# Designing a minibinder against TsaE

The target is the bacterial tRNA threonylcarbamoyladenosine biosynthesis protein TsaE.

Target sequence: MTGRWTVASEKEMTNLAHAFYSSVRPGSVVTLNGNLGAGKTFFVKAFCKAAGVPASSSPTFAIVNSYLGEYRIYHFDFYRIKNSLELHDIGIEEYLADPEAVSFIEWADLFPDVLPKRRINIVIEETGQNSREVTIEEL

Starting binder sequence: MLEYLMELHRLQEKFRTIQRRIEALKKDPNGDPEELARLLRRFNETREQIWAVEEEMQDKGFEVDYDYNDGKAVLEELLQ

A model of the two together, with the target as the first chain:
């Protein structure tokens, strides 16, 4: 699923995340970039709900969280990382190589060297109070 | 609680401004590398200030929903 969408509400962002869930398969790595408050965590939570994961809090202060829905979902938040040694210490490469999981990485551009070349990149840009522009591309 | 939410909102707005300036400078072929370095330092400093406020709120048992507007909607509701 690739393209550019304008969303004007949380409901429209939820609908986009649910459509994205229908298009993605286990083994995918999904990077999420955008300003603070753009809706990255909201997108991941909506995706997890579509995948059958029970409602759960975002990993506000954790490097990685693991959820189980129709398949395993890893959620990384690079915003909380001081240096790349923390990512290597947890063995991030093994997480991202898991063929049975989908991995989401918020703030991925902070540590680009650990990202696999093949990934789905999502950029969420704030265009107004409740409006966003979402770009999804395959790298 | 209100004091923490107001400080958090102020820092988040500062952080968003810094992010936008960094992104604009990265796209500018004539961008000043010294300004970029200064903005990256401010990015890290502001992020640490946000972390400190968040830790204080958590220590006091406050939770703020960061899902869409990073607490902005909660602050606006409290100010009504």
């Amino acid at each position: 699923m690739t393209g550019r969408w304008t969303v004007a509400s949380e409901k429209e962002m939820t609908n986009l995340a649910h459509a994205f869930y229908s298009s993605v398969r286990p083994g995918s790595v999904v990077t999420l970039n955008g300003n603070l408050g753009a809706g990255k965590t909201f997108f991941v939570k909506a995706f997890c709900k579509a995948a059958g994961v029970p409602a759960s809090s975002s990993p506000t202060f954790a490097i990685v969280n693991s959820y189980l829905g129709e398949y395993r979902i890893y959620h990384f938040d690079f915003y909380r990382i001081k240096n790349s040694l923390e990512l290597h210490d947890i063995g991030i490469e093994e997480y991202l190589a898991d063929p049975e999981a989908v991995s989401f990485i918020e703030w991925a551009d902070l540590f680009p060297d650990v990202l696999p070349k093949r990934r789905i990149n999502i950029v969420i840009e704030e265009t107004g109070q409740n409006s966003r522009e979402v770009t999804i591309e395959e790298l | 609680m209100l004091e923490y939410l107001m400080e958090l909102h102020r820092l988040q707005e500062k952080f968003r401004t810094i992010q936008r300036r960094i992104e604009a400078l990265k796209k500018d072929p004539n961008g000043d590398p010294e300004e970029l370095a200064r903005l990256l330092r401010r990015f890290n400093e502001t992020r640490e200030q946000i972390w400190a406020v968040e830790e204080e709120m958590q220590d006091k048992g406050f939770e703020v929903d960061y899902d869409y507007n990073d607490g902005k909607a909660v602050l606006e509701e409290l100010l009504q």

Every structure here is a computed model, and every verdict on binding is a prediction drawn from such models, not a measurement.

## R47Y

The R47Y design came out behind the starting binder, our first reference, in the prediction. Arg47, on the binder's second helix, had rested against target Tyr79 and hydrogen-bonded to its backbone. With tyrosine there, the complex could not be modeled with confidence. A rigid ring probably could not reach that backbone as arginine's long, flexible side chain did.

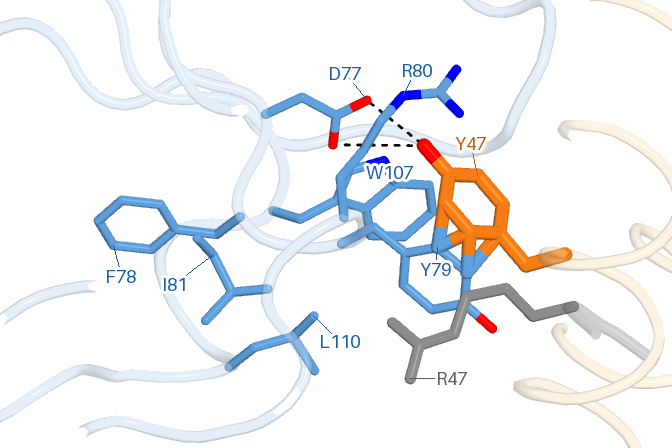
R47Y near target Tyr79, Arg80 and Ile81, with the old side chain in gray, the new one in orange and target residues in blue. Only one of the repeated predictions is pictured each time, with dashes for its possible hydrogen bonds; some don't hold up in repeat predictions, and the text doesn't count them.

## F43M

Substituting F43M put the design behind in the prediction. Phe43, also on the second helix, had packed against target Trp107 and Leu110, whereas the methionine design had no reliable placement. Methionine is hydrophobic too, so the result suggests that this patch prefers the broad, flat face of a ring.

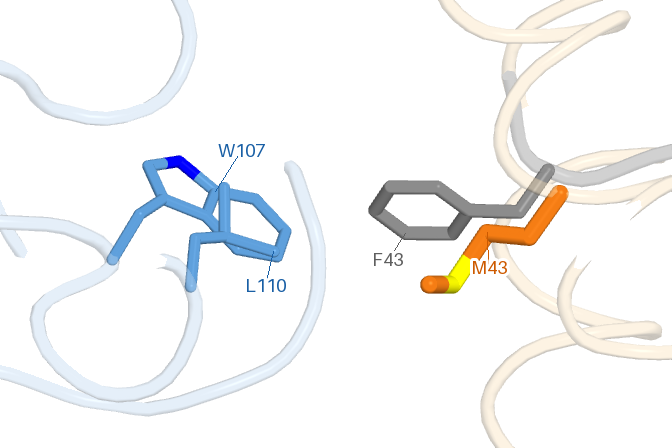
F43M beside target Trp107 and Leu110.

## E54Q

E54Q also fell behind in the prediction. Farther along the second helix, Glu54 had formed a salt bridge with target Arg80 and leaned on target Phe61. Glutamine keeps nearly the same shape without the negative charge, and the binder's position became uncertain. That points to the charge as the useful feature.

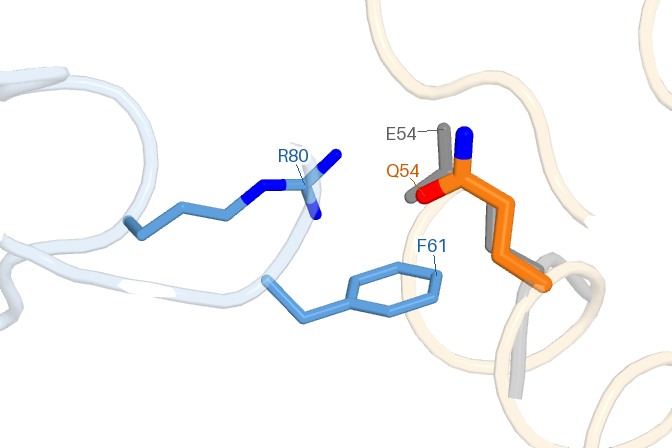
E54Q near target Phe61 and Arg80, with the variant laid onto the reference pose.

## E54I

With E54I, the prediction again left the reference ahead. Isoleucine might in principle suit the ring of target Phe61, but it cannot pair with target Arg80. No dependable pose emerged, and a hydrophobic side chain seemed a poor trade for the salt bridge.

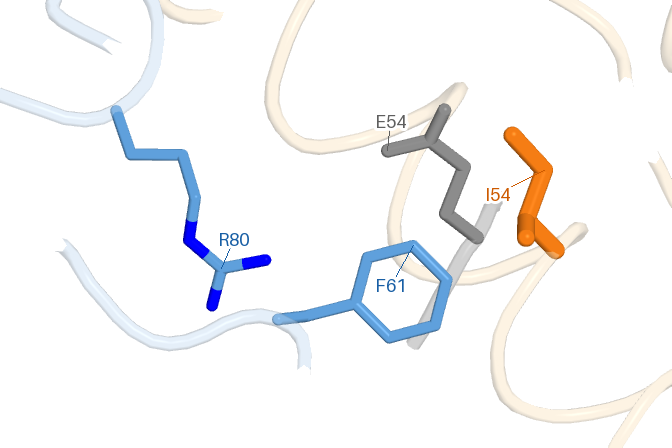
E54I alongside target Phe61 and Arg80.

## D67K

The D67K design came out about level in the prediction. Asp67, in the loop before the binder's third helix, had only grazed target Gly39, Thr41 and Phe42. Lysine packed against Thr41 and made a salt bridge with target Asp77.

Next door, binder Tyr68 gave up packing on target Glu10 and Arg132 and picked up Thr41 and Lys45, while binder Glu54 lost touch with target Phe61. The gains and losses may have canceled, and Asp67 stayed.

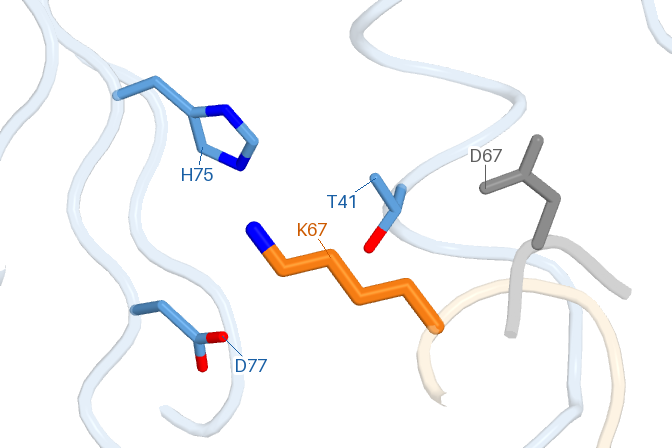
D67K near target Thr41, His75 and Asp77, with the old binder laid onto the new pose.

## I50K

I50K landed behind the reference in the prediction. Ile50, on the second helix, had made only glancing contact with target Leu36 and Tyr79, yet the lysine design could not be placed confidently. So little contact hardly explains the result. A charge may be unwelcome beside those hydrophobic residues, or isoleucine may help support the binder's own fold.

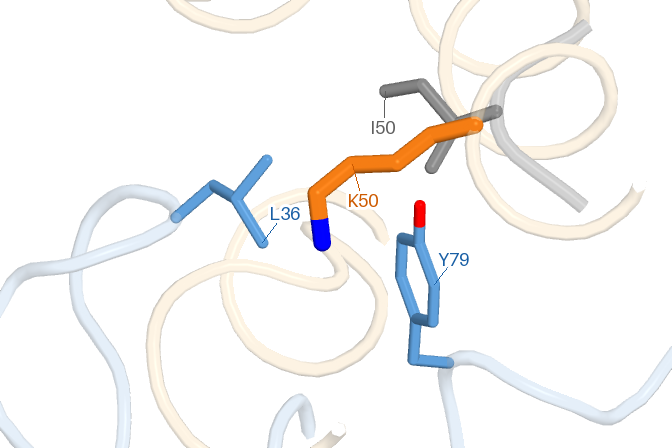
I50K near target Leu36 and Tyr79, with the variant laid onto the reference pose.

## R16H+F43G+I50K

Together, R16H+F43G+I50K came out behind in the prediction. Arg16, on the binder's first helix, had hydrogen-bonded to the backbone of target Leu36, and histidine has a shorter reach. Glycine removed the ring that had met target Trp107 and Leu110, and it tends to destabilize helices. The model gave no trustworthy pose, but I50K had done that alone, so the cost of the other two substitutions remained unknown.

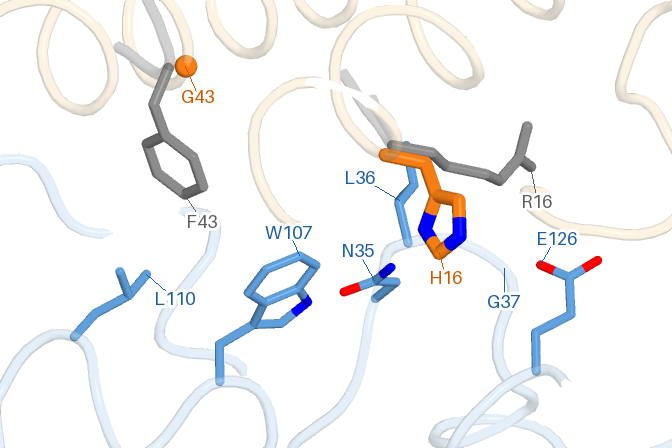
R16H and F43G with target residues including Leu36, Trp107 and Leu110, the variant laid onto the reference pose.

## E54K

For E54K, the prediction put the design behind. Lysine brought a positive charge to the position that had paired with the positive Arg80 of the target, and the binding arrangement was left unresolved. Repulsion is plausible, though the neutral glutamine and isoleucine results suggest that losing the acid was enough.

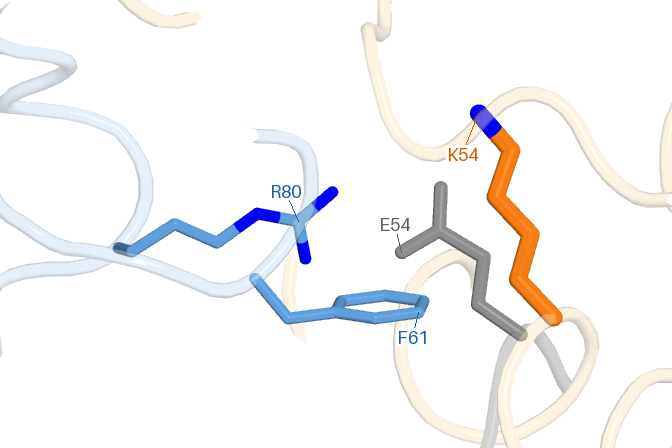
E54K near target Arg80 and Phe61, with the variant laid onto the reference pose.

## F15S+F43L+D70Y

The F15S+F43L+D70Y design trailed the reference in the prediction. Phe15, on the first helix, had nestled against target Leu36, Tyr79 and Trp107, a surface that small, polar serine could scarcely cover. Leucine replaced the other ring touching Trp107, and a bulky tyrosine replaced Asp70, which had brushed target Leu36 and Gly37 from the third helix.

No convincing pose resulted. Losing both aromatic rings is a likely cause, but the substitutions could not be judged separately.

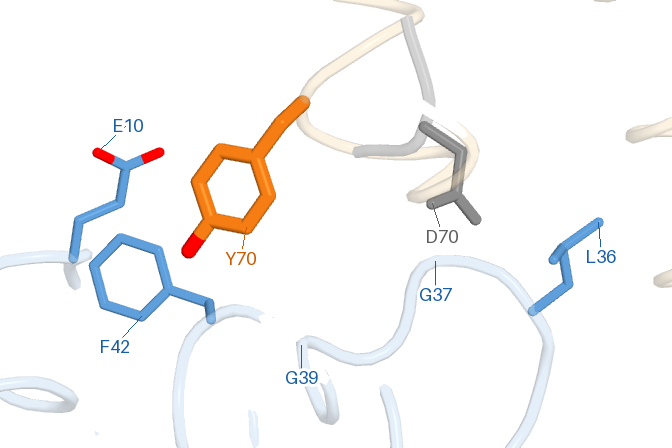
D70Y near target Leu36, Gly37 and Phe42, with the variant laid onto the reference pose.

## Q12D+E54Y+D67N

Combining Q12D+E54Y+D67N left the design behind in the prediction, with no well-defined placement. On the first helix, Gln12 had packed against target Leu36, and aspartate is both shorter and charged. Asparagine neutralized the lightly engaged Asp67, while tyrosine removed the acid facing target Arg80. That last change could be sufficient, given the earlier results at binder position 54, although it was not isolated here.

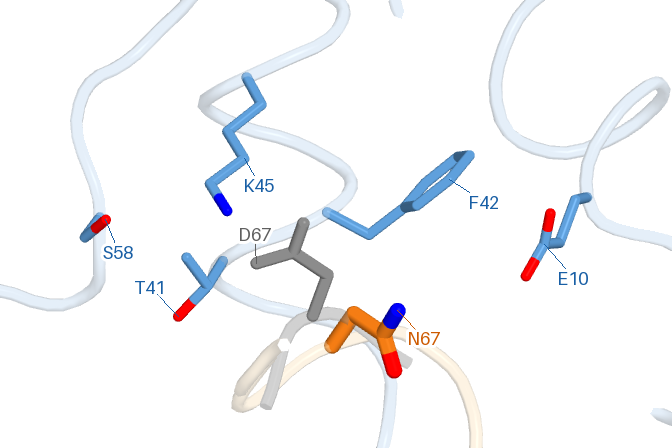
D67N near target Thr41, Phe42 and Lys45.

## Q19F

Q19F came out far ahead in the prediction. Gln19, on the first helix, had packed against target Asn35 and Trp107 and hydrogen-bonded to the backbone of Leu36. Phenylalanine gave up that bond, kept both packing partners and added target Gly34. Nearby, binder Arg16 gained packing and a backbone hydrogen bond with target Asn35, and binder Arg20 formed a salt bridge with target Glu126.

A flat ring probably fitted well between the tryptophan and the glycine, whose lack of a side chain leaves the backbone accessible. It may also have helped seat the rest of the helix. This design became the reference.

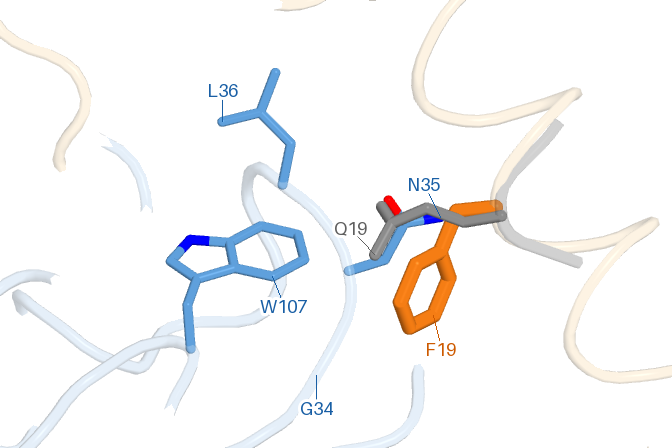
Q19F beside target Gly34, Asn35, Leu36 and Trp107.

## D67E

Adding D67E made little difference in the prediction. In the new reference, binder Asp67 packed against target Lys45 and formed a salt bridge with it. The longer glutamate kept the bridge without the packing. Either acid apparently served, and the substitution was not kept.

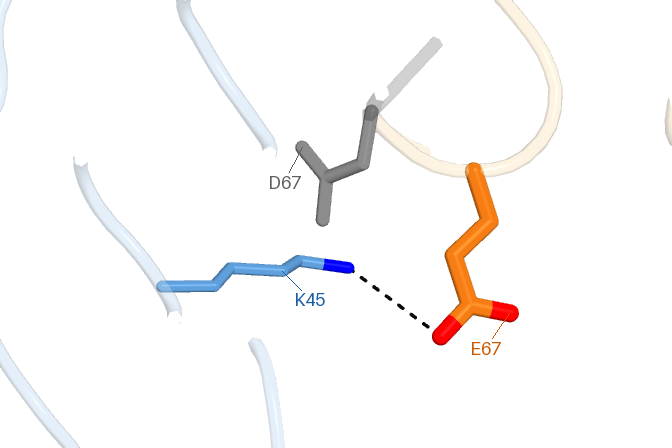
D67E and target Lys45, with the old binder laid onto the new pose.

## D59A

The prediction placed D59A roughly even with the reference. Neither aspartate nor alanine made a lasting target contact from this spot on the second helix, which fits the neutral result. Binder Glu54 lost its packing on target Phe61 with no evident penalty. The reference stood.

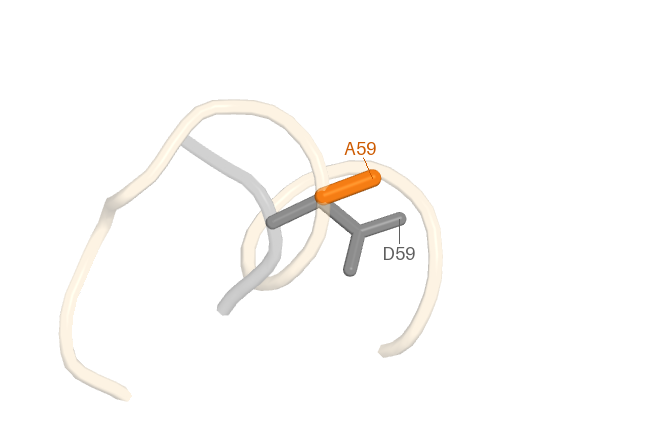
D59A, with no target residue close enough to be drawn.

## Y66P

Y66P finished neither ahead nor behind in the prediction. Tyr66, in the binder's loop, had only skimmed target Arg80, whereas proline packed against target Pro59, Thr60 and Phe61. Binder Asp67 also gained contact with target Thr41, while binder Glu54 lost Phe61. The extra packing brought no clear predicted benefit, so tyrosine remained.

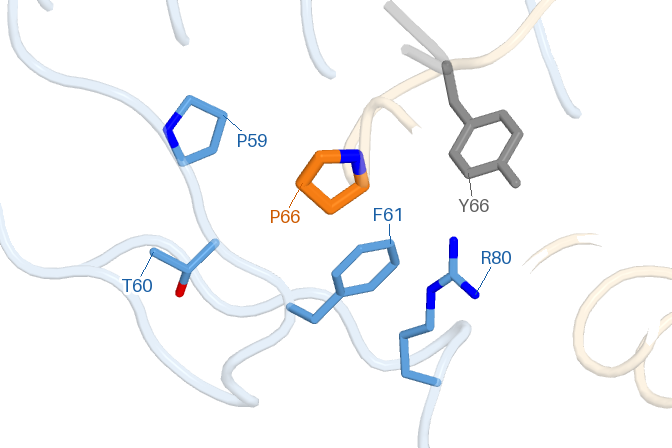
Y66P near target Pro59, Thr60, Phe61 and Arg80, with the old binder laid onto the new pose.

## D70E

With D70E, the design moved far ahead in the prediction. Neither the old aspartate nor the new glutamate held a steady target contact, but the binder shifted its pose. On the third helix, Tyr68 gained packing on target Gly37, and Asn69 hydrogen-bonded to that glycine's backbone. Binder Arg20 lost its bridge to target Glu126, and binder Glu54 and Asp67 lost their packing on target Phe61 and Lys45, respectively.

These contacts do not readily explain so large a gain. Glutamate favors helices more than aspartate does, so it may have steadied the third helix. The design, now carrying Q19F+D70E, became the reference.

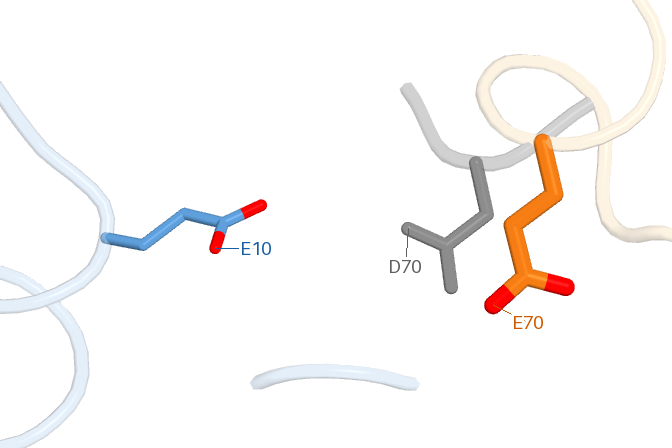
D70E with target Glu10.

## D65I+Y66P+G71Q

The D65I+Y66P+G71Q design came out ahead in the prediction. In the binder's loop, Ile65 only brushed target Phe61, as the aspartate had. Pro66 packed against Phe61, where tyrosine had lacked any steady contact. Position 71, on the third helix, had no stable target partner before or after, but neighboring Glu70 gained a salt bridge to target Lys45.

Proline may have stiffened the loop, and replacing glycine may have firmed up the helix. No single substitution can take the credit, especially as Y66P alone had been neutral on an earlier reference. All three were carried forward.

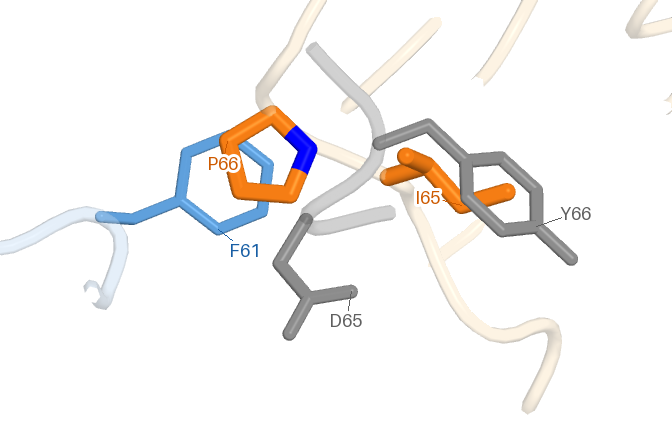
Y66P and D65I near target Phe61, with the old binder laid onto the new pose.

## P66M

P66M ended up about level with the reference in the prediction. Methionine kept the binder loop's contact with target Phe61 and extended it to target Pro59 and Thr60. Broader packing here again gave no clear predicted gain, and proline's rigidity did not appear essential. Pro66 was retained.

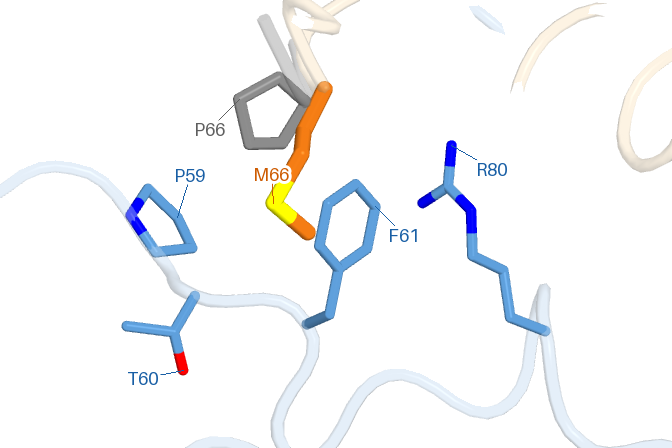
P66M near target Pro59, Thr60, Phe61 and Arg80.

## The final design

The best design carried Q19F+D65I+Y66P+D70E+G71Q. It came out far ahead of the starting binder in the prediction, with a confidently modeled interface.

Final binder sequence: MLEYLMELHRLQEKFRTIFRRIEALKKDPNGDPEELARLLRRFNETREQIWAVEEEMQDKGFEVIPDYNEQKAVLEELLQ

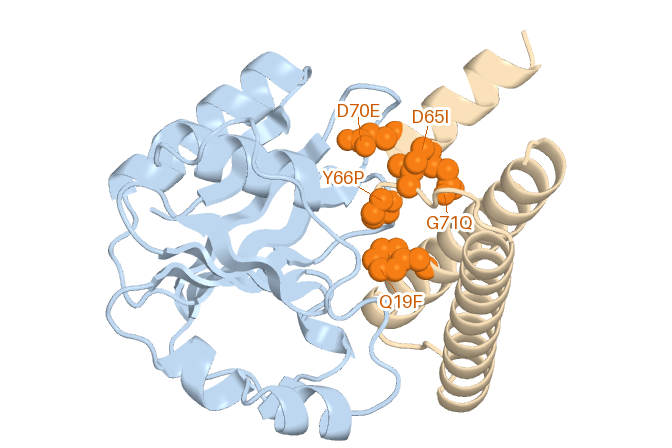
The whole final complex, with the target in pale blue, the binder in pale orange and side chains that differ from the start as orange spheres.

## What TsaE wants from a binder

The predictions favor aromatic side chains around target Trp107. Binder Phe15, Phe19 and Phe43 all met it, also covering target Leu36 and Tyr79, Gly34 and Asn35, and Leu110, respectively. Single substitutions supported the rings at positions 19 and 43, while Phe15 was changed only in combination.

Along target residues 79 to 82, the predictions favor an arginine at binder position 47 to reach the backbone and an acid at 54 to pair with Arg80. Binder Trp51 packed on the same stretch but was never varied. On the first helix, Gln12 and Arg16 held target Leu36, and Arg16 and Lys27 paired with target Glu126 and Glu125, though none was tested alone.

The loop and third helix supplied the remaining contacts. Binder Val64 and Pro66 met target Phe61, and Tyr68 and Asn69 met target Gly37. Glutamate was strongly favored over aspartate at position 70, even before it reached target Lys45. Binder positions 59, 66 and 67 tolerated change, and extra contacts at 66 or 67 did not by themselves improve predicted binding.

The predictions argue against removing the negative charge at binder position 54, trading Phe43 for methionine or Arg47 for tyrosine, and putting lysine in place of the hydrophobic Ile50.